Redesigning a minibinder against a GntR family transcriptional regulator from an Acidobacteriota bacterium

Target sequence: MTSSSGSRIVSYDIRTLNTPGVVLDLLIDPASAVPIYAQVVEQIRRLVAAGGLCDGDKLPSVRDLAASLRINRNTAAKAYQLLETEGVLKSRPGQGTFIATGGSRWSSAERLRRVSASIDQALVEAYHLEVPLADLPDLLAKRIAAFKEGRK

Starting minibinder: SLEARLEALKEAVKGSNDAVDLYIYAISVAKTAQMMAERGMTEYFAEAIRALETIERKAPKVKHEQLREQLQDNVRRSLREVRELRAAAQ

Every structure and binding outcome described here comes from computation, not from measurement.

1. The first mutant changes Leu9 to Pro in the binder's helix 1, where the leucine grazes target Ala50. The modelled interface deteriorates, so the starting sequence remains the working design. Pro9 makes no lasting contact, and the hydrogen bonds from binder Tyr23 and Ser28 rearrange. Proline lacks a backbone NH and probably disturbs the helix.

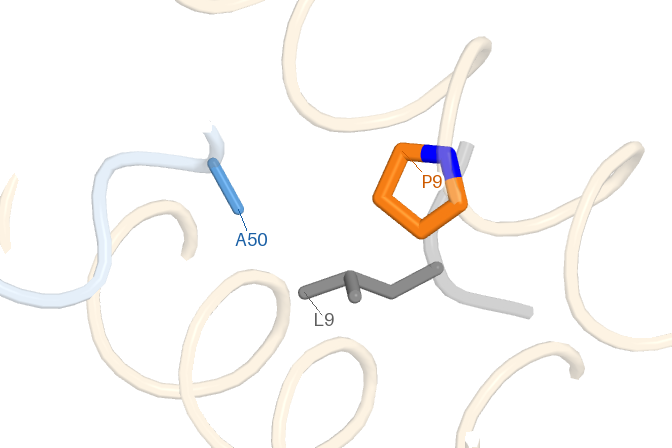
Leu9 to Pro near target Ala50, with the old side chain in gray, the new one in orange and target residues in blue. The close-ups each come from a single predicted structure, whose polar contacts are dashed; the text counts only contacts that most of the models share.

2. Arg5 to Ser in helix 1 is paired with Gln34 to Glu in helix 2. Arg5 rests against target Gly51, while Gln34 has no regular partner. This mutant underperforms in silico. Neither new residue engages the target, and the binder sits differently. Serine may be too short to reach Gly51, though either replacement could be responsible.

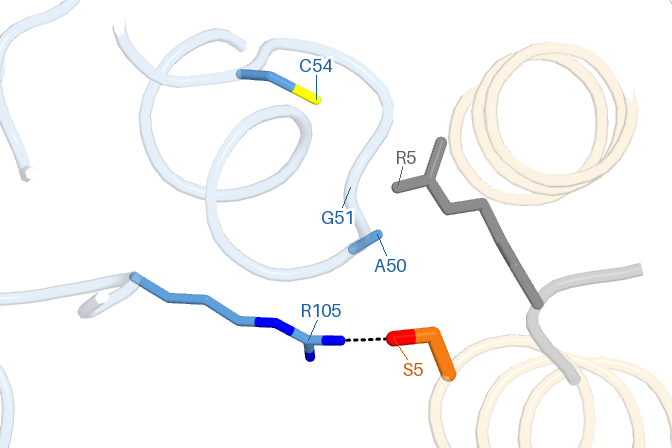
Arg5 to Ser, with target Ala50, Gly51, Cys54 and Arg105.

3. Ala12 to Glu in helix 1 and Glu38 to Ile in helix 2 alter positions that make no consistent contact with the target. By the model, the mutant is less likely to bind. The binder moves, but both new side chains stay free of the target, so their contacts do not explain the loss.

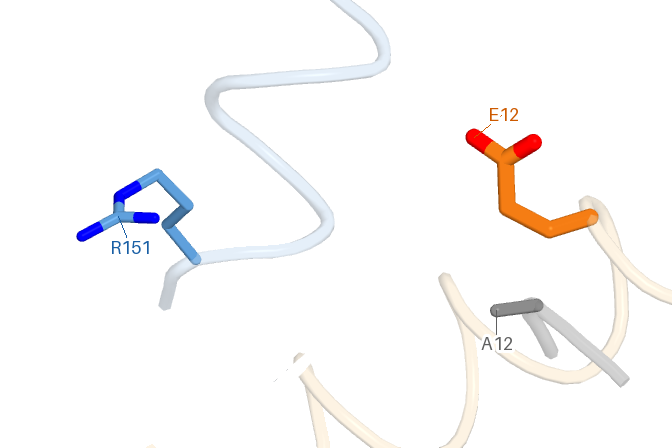
Ala12 to Glu, with target Arg151.

4. Asp21 to Glu lengthens a helix 2 side chain that forms a salt bridge with target Arg46. The modelled interface deteriorates. The bridge survives, but binder Leu67 loses touch with target Leu27. Charge alone is evidently not enough, and the shorter aspartate may hold the two proteins at a better spacing.

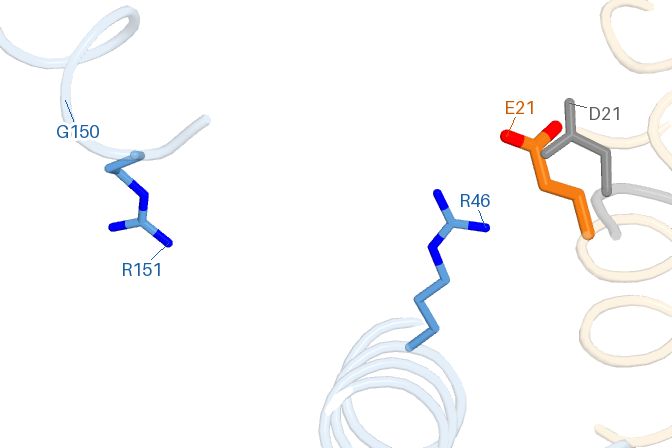
Asp21 to Glu, with target Arg46, Gly150 and Arg151.

5. Helix 2 receives Tyr23 to His and Lys31 to Arg. Tyr23 hydrogen-bonds to target Asp25 and lies along Asp25, Leu26 and Leu27. Lys31 leans on target Gly52 and Cys54 and forms a salt bridge with Asp57. The mutant outperforms in silico and becomes the working design. His23 bonds to the backbone of Asp25 and still touches Asp25 and Leu27, while Arg31 keeps the lysine's partners. The smaller ring may fit this loop better, or arginine's broad charged tip may suit Asp57, but the two effects cannot be separated.

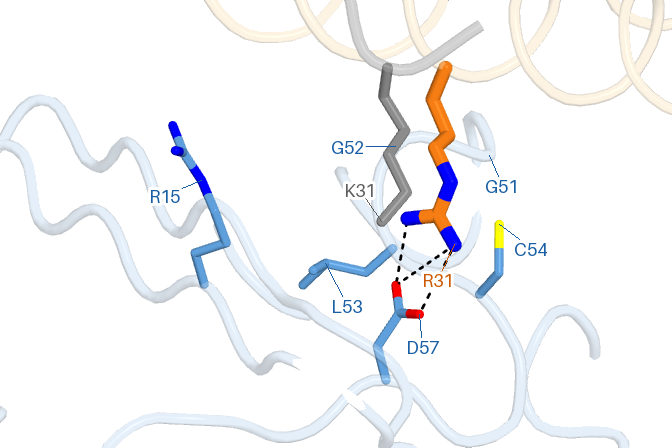
Lys31 to Arg, with target Arg15, Gly52, Cys54 and Asp57.

6. Arg5 to Ile, made alone, replaces the helix 1 side chain that lies against target Gly51. The model rates this mutant less likely to bind. Ile5 only brushes target Ala50. Like serine earlier, it gives up Gly51, which suggests that arginine's reach is useful here.

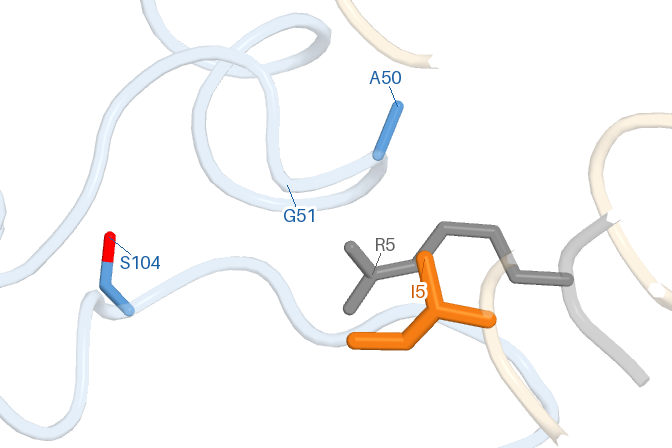
Arg5 to Ile, with target Ala50, Gly51 and Ser104.

7. Ser28 to Phe and Arg31 to Tyr put aromatic rings on helix 2. Ser28 nestles against target Ala50 and hydrogen-bonds to the Gly52 backbone, and Arg31 meets target Gly52, Cys54 and Asp57. The mutant underperforms badly in silico. The model cannot place it reliably, so its contacts are unknown. Crowding at position 28 and the loss of the positive charge at 31 are both plausible causes.

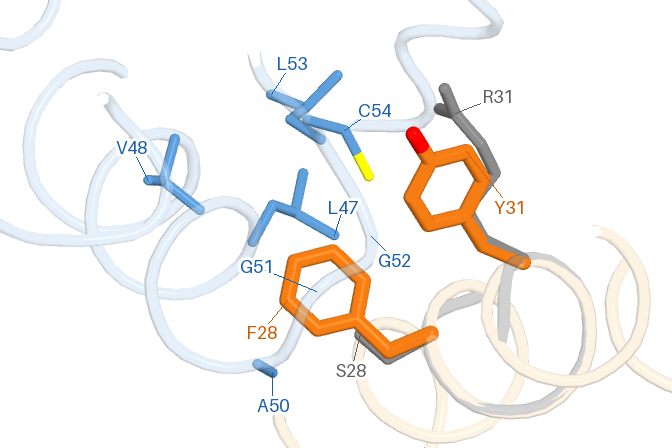
Ser28 to Phe and Arg31 to Tyr, overlaid on the working design's complex, with target Leu47, Ala50, Gly52 and Cys54.

8. The next mutant carries Val20 to His and Asp21 to Tyr, both in helix 2. Val20 touches target Gln43, and Asp21 pairs with target Arg46. The modelled interface deteriorates. His20 contacts target Leu27 instead, while Tyr21 lies against Arg46 and hydrogen-bonds to it. A neutral bond may be a poor substitute for the salt bridge, although the larger residue at 20 could also contribute.

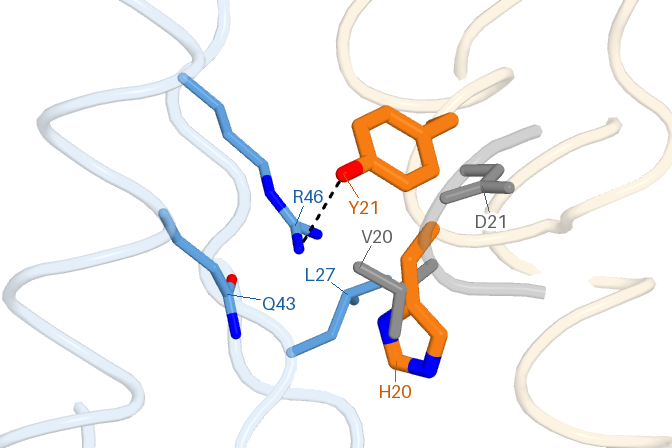
Val20 to His and Asp21 to Tyr, with target Leu27, Gln43 and Arg46.

9. Asp21 to Gln and Ser28 to Leu replace the helix 2 partners of target Arg46 and of target Ala50 and Gly52, respectively. This mutant is far less likely to bind, by the model, and no trustworthy arrangement of the complex emerges. As with phenylalanine, a bulky residue at 28 may not fit where serine meets the target backbone, but the charge at 21 is lost too.

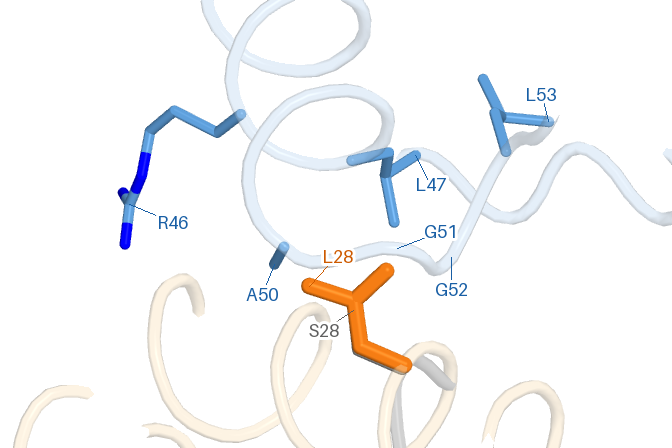
Ser28 to Leu, overlaid on the working design's complex, with target Leu47, Ala50, Gly51 and Gly52.

10. Leu9 to Met in helix 1 comes with Ile24 to Leu in helix 2. Leu9 skims target Ala50, and Ile24 sits against target Gln43, Arg46 and Leu47. In silico, the mutant underperforms. Met9 meets Ala50 more fully and Leu24 keeps the same neighbors, so the contacts offer no clear explanation. Isoleucine's branching may simply fit this patch better.

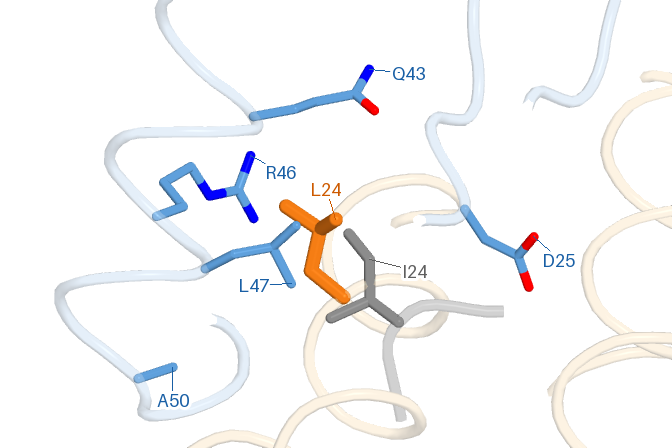
Ile24 to Leu, with target Gln43, Arg46, Leu47 and Ala50.

11. Arg31 to Tyr now appears alone, replacing the helix 2 residue that touches target Gly52 and Cys54 and bridges to Asp57. The modelled interface deteriorates sharply. Tyr31 spreads over target Thr19, Gly52, Leu53 and Cys54 and hydrogen-bonds to Asp57. Wider contact apparently cannot make up for the charge pairing that lysine and arginine both provide. This replacement could account for much of the loss in mutant 7.

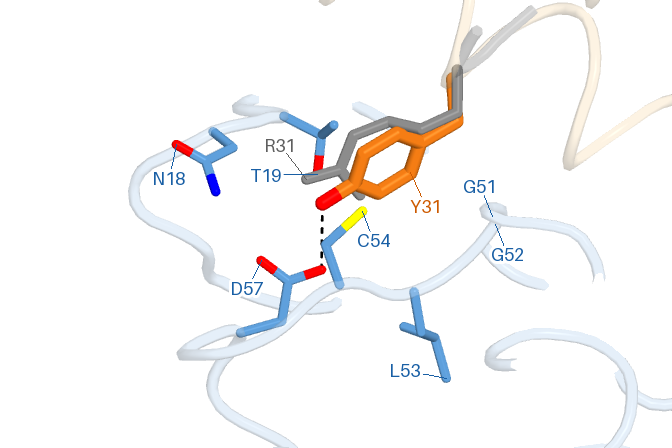
Arg31 to Tyr, with target Thr19, Gly52, Leu53, Cys54 and Asp57.

12. Leu67 to His changes a helix 4 residue that rests on target Leu27. By the model, the mutant is far more likely to bind, and it becomes the working design. His67 keeps Leu27, reaches target Asp29 and hydrogen-bonds to the backbone of target Ile28. The binder settles into a new position, where its Val20 also meets Leu27 and its Gln70 bonds to the backbone of target Leu26. Histidine probably suits this loop because its ring can both cover a nonpolar side chain and satisfy an exposed backbone group, whereas leucine can only do the former.

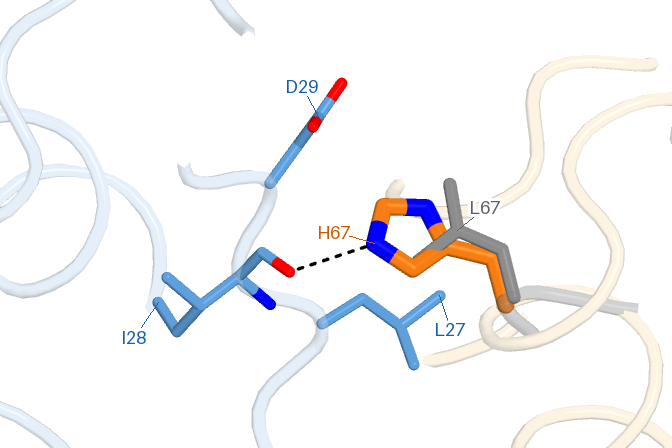
Leu67 to His, with the old binder overlaid on the new complex, beside target Leu27, Ile28 and Asp29.

13. Lys14 to Arg swaps positive side chains at a helix 1 position that stands clear of the target. The modelled interface is essentially unchanged, and the working design keeps its lysine. The binder's placement varies, but Arg14 also finds no partner, which probably explains the indifference.

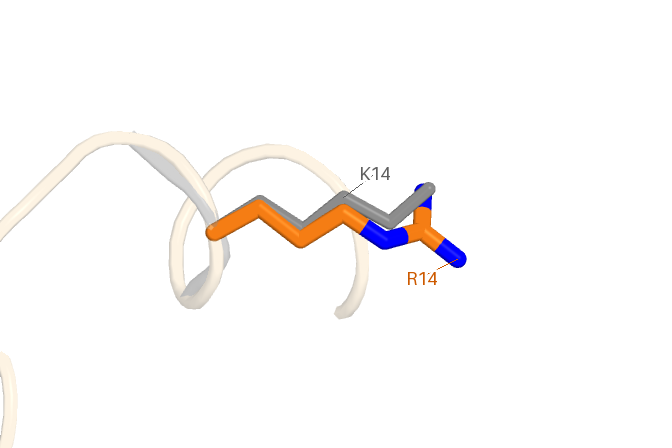
Lys14 to Arg, with the old binder overlaid on the new complex and no target residue near enough to draw.

14. Tyr25 to Asp and Glu38 to Tyr both fall in binder helix 2. Tyr25 has a glancing contact with target Arg46, and Glu38 has no stable contact. The mutant performs about equally in silico and is not kept. Neither new residue holds on to the target, although the binder moves and its Gln70 gains a hydrogen bond to target Asp25. Both positions seem peripheral.

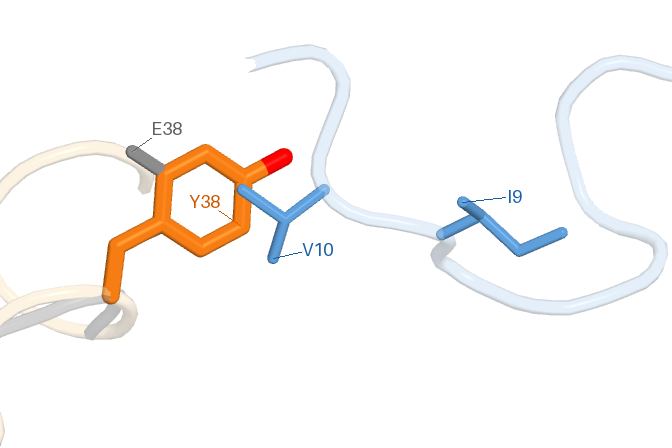
Glu38 to Tyr, with the old binder overlaid on the new complex, near target Ile9 and Val10.

15. Val20 to Ala is combined with Asp21 to Asn in helix 2. Val20 now touches target Leu27 and Gln43, and Asp21 still pairs with target Arg46. The model finds this mutant much less likely to bind. The binder is displaced, Ala20 scarcely reaches Leu27, and Asn21 offers Arg46 only a neutral hydrogen bond. Thinner packing and the missing charge probably both matter, though neither is tested alone.

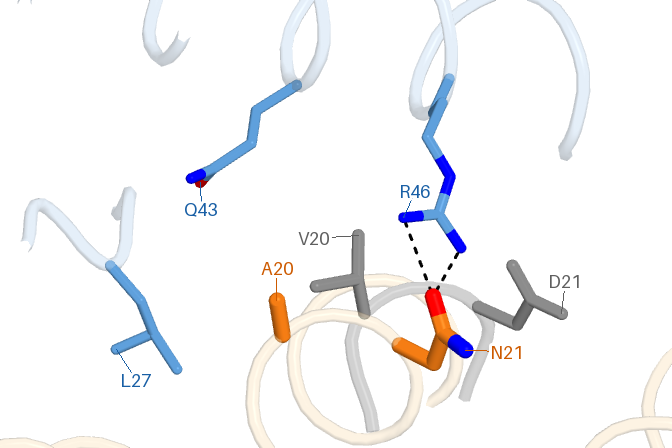
Val20 to Ala and Asp21 to Asn, with target Leu27, Gln43 and Arg46.

16. Arg77 to Lys alters a helix 4 residue that bridged to target Asp25 in the starting design but now only brushes it and target Ile9. The modelled interface holds level, and the replacement is not adopted. With the binder repositioned, Lys77 grazes target Tyr12 and Asp13. Trading one set of faint contacts for another appears to matter little.

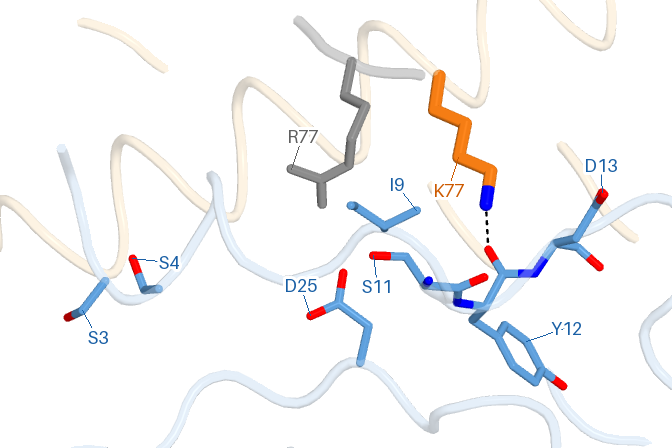
Arg77 to Lys, with target Ile9, Tyr12, Asp13 and Asp25.

17. Asp18 to Thr changes a binder loop residue with no lasting target contact. By the model, the mutant is about as likely to bind as the working design, which stays in place. The binder sits somewhat differently, but Thr18 also stays off the target, so the charge here seems dispensable.

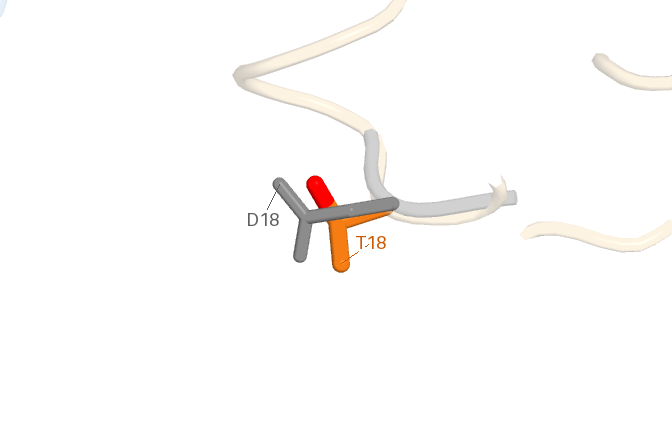
Asp18 to Thr, with the old binder overlaid on the new complex and no target residue within drawing range.

18. Gln34 to Tyr in helix 2 accompanies Asn74 to His in helix 4. Gln34 is free of the target, and Asn74 lightly touches target Asp25. In silico the result is a draw, and neither replacement is kept. Tyr34 leans on target Arg15, and His74 skims target Tyr12 and Asp25. The binder moves, however, and its His23 loses a hydrogen bond to Asp25, so gains and losses may cancel.

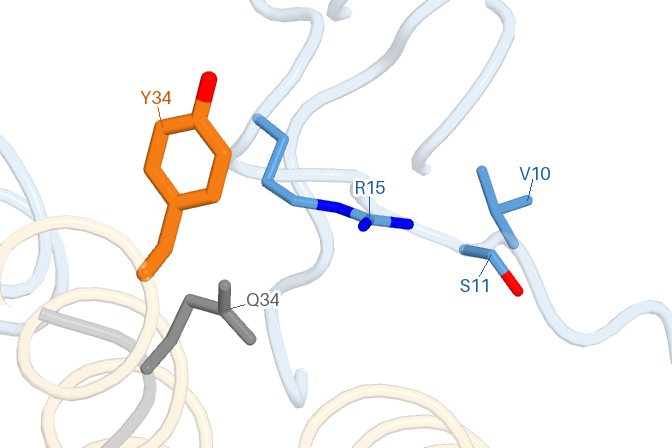
Gln34 to Tyr, with target Val10, Ser11 and Arg15.

The best design overall is mutant 12, which carries Tyr23 to His, Lys31 to Arg and Leu67 to His. Its interface is predicted with confidence, and by the model it is far more likely to bind than the starting design.

Final minibinder: SLEARLEALKEAVKGSNDAVDLHIYAISVARTAQMMAERGMTEYFAEAIRALETIERKAPKVKHEQHREQLQDNVRRSLREVRELRAAAQ

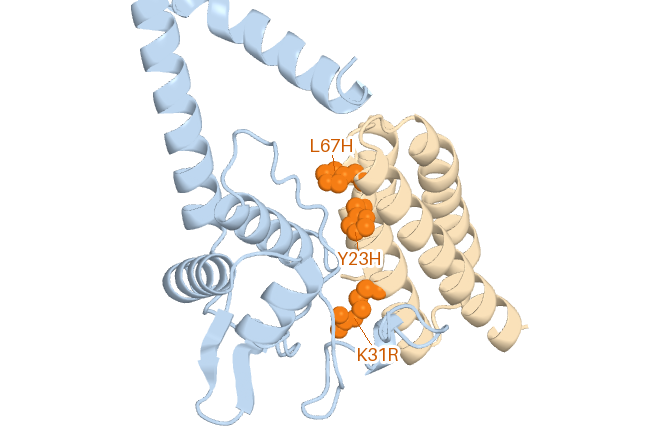
The final complex, with the target in pale blue, the binder in pale orange and the side chains that differ from the start as orange spheres.

Against this target, the predictions favor a binder whose helix 2 has a nonpolar middle held by salt bridges on either side. Val20, Ile24 and Ile27 cover target Leu27, Gln43 and Leu47. Position 21 does best as aspartate facing target Arg46, and position 31 needs a long positive side chain for target Asp57, even with target Arg15 close by. Small, polar Ser28 fits against the target's Gly52 backbone, while Arg5 reaches target Gly51 and Met35 rests on target Cys54.

Along the target loop from Asp25 to Asp29, the predictions favor side chains that pack and also hydrogen-bond to the backbone. His23 and Gln70 do both, as does His67, the source of the largest modelled gain.

The model disfavors proline at 9, isoleucine at 5, glutamate at 21 and especially tyrosine at 31. Bulk at 28, a neutral residue at 21, histidine or alanine at 20 and leucine at 24 also look risky, though each appears only alongside another replacement. The changes tried at the outlying positions 14, 18, 25, 34, 38, 74 and 77 bring no predicted benefit.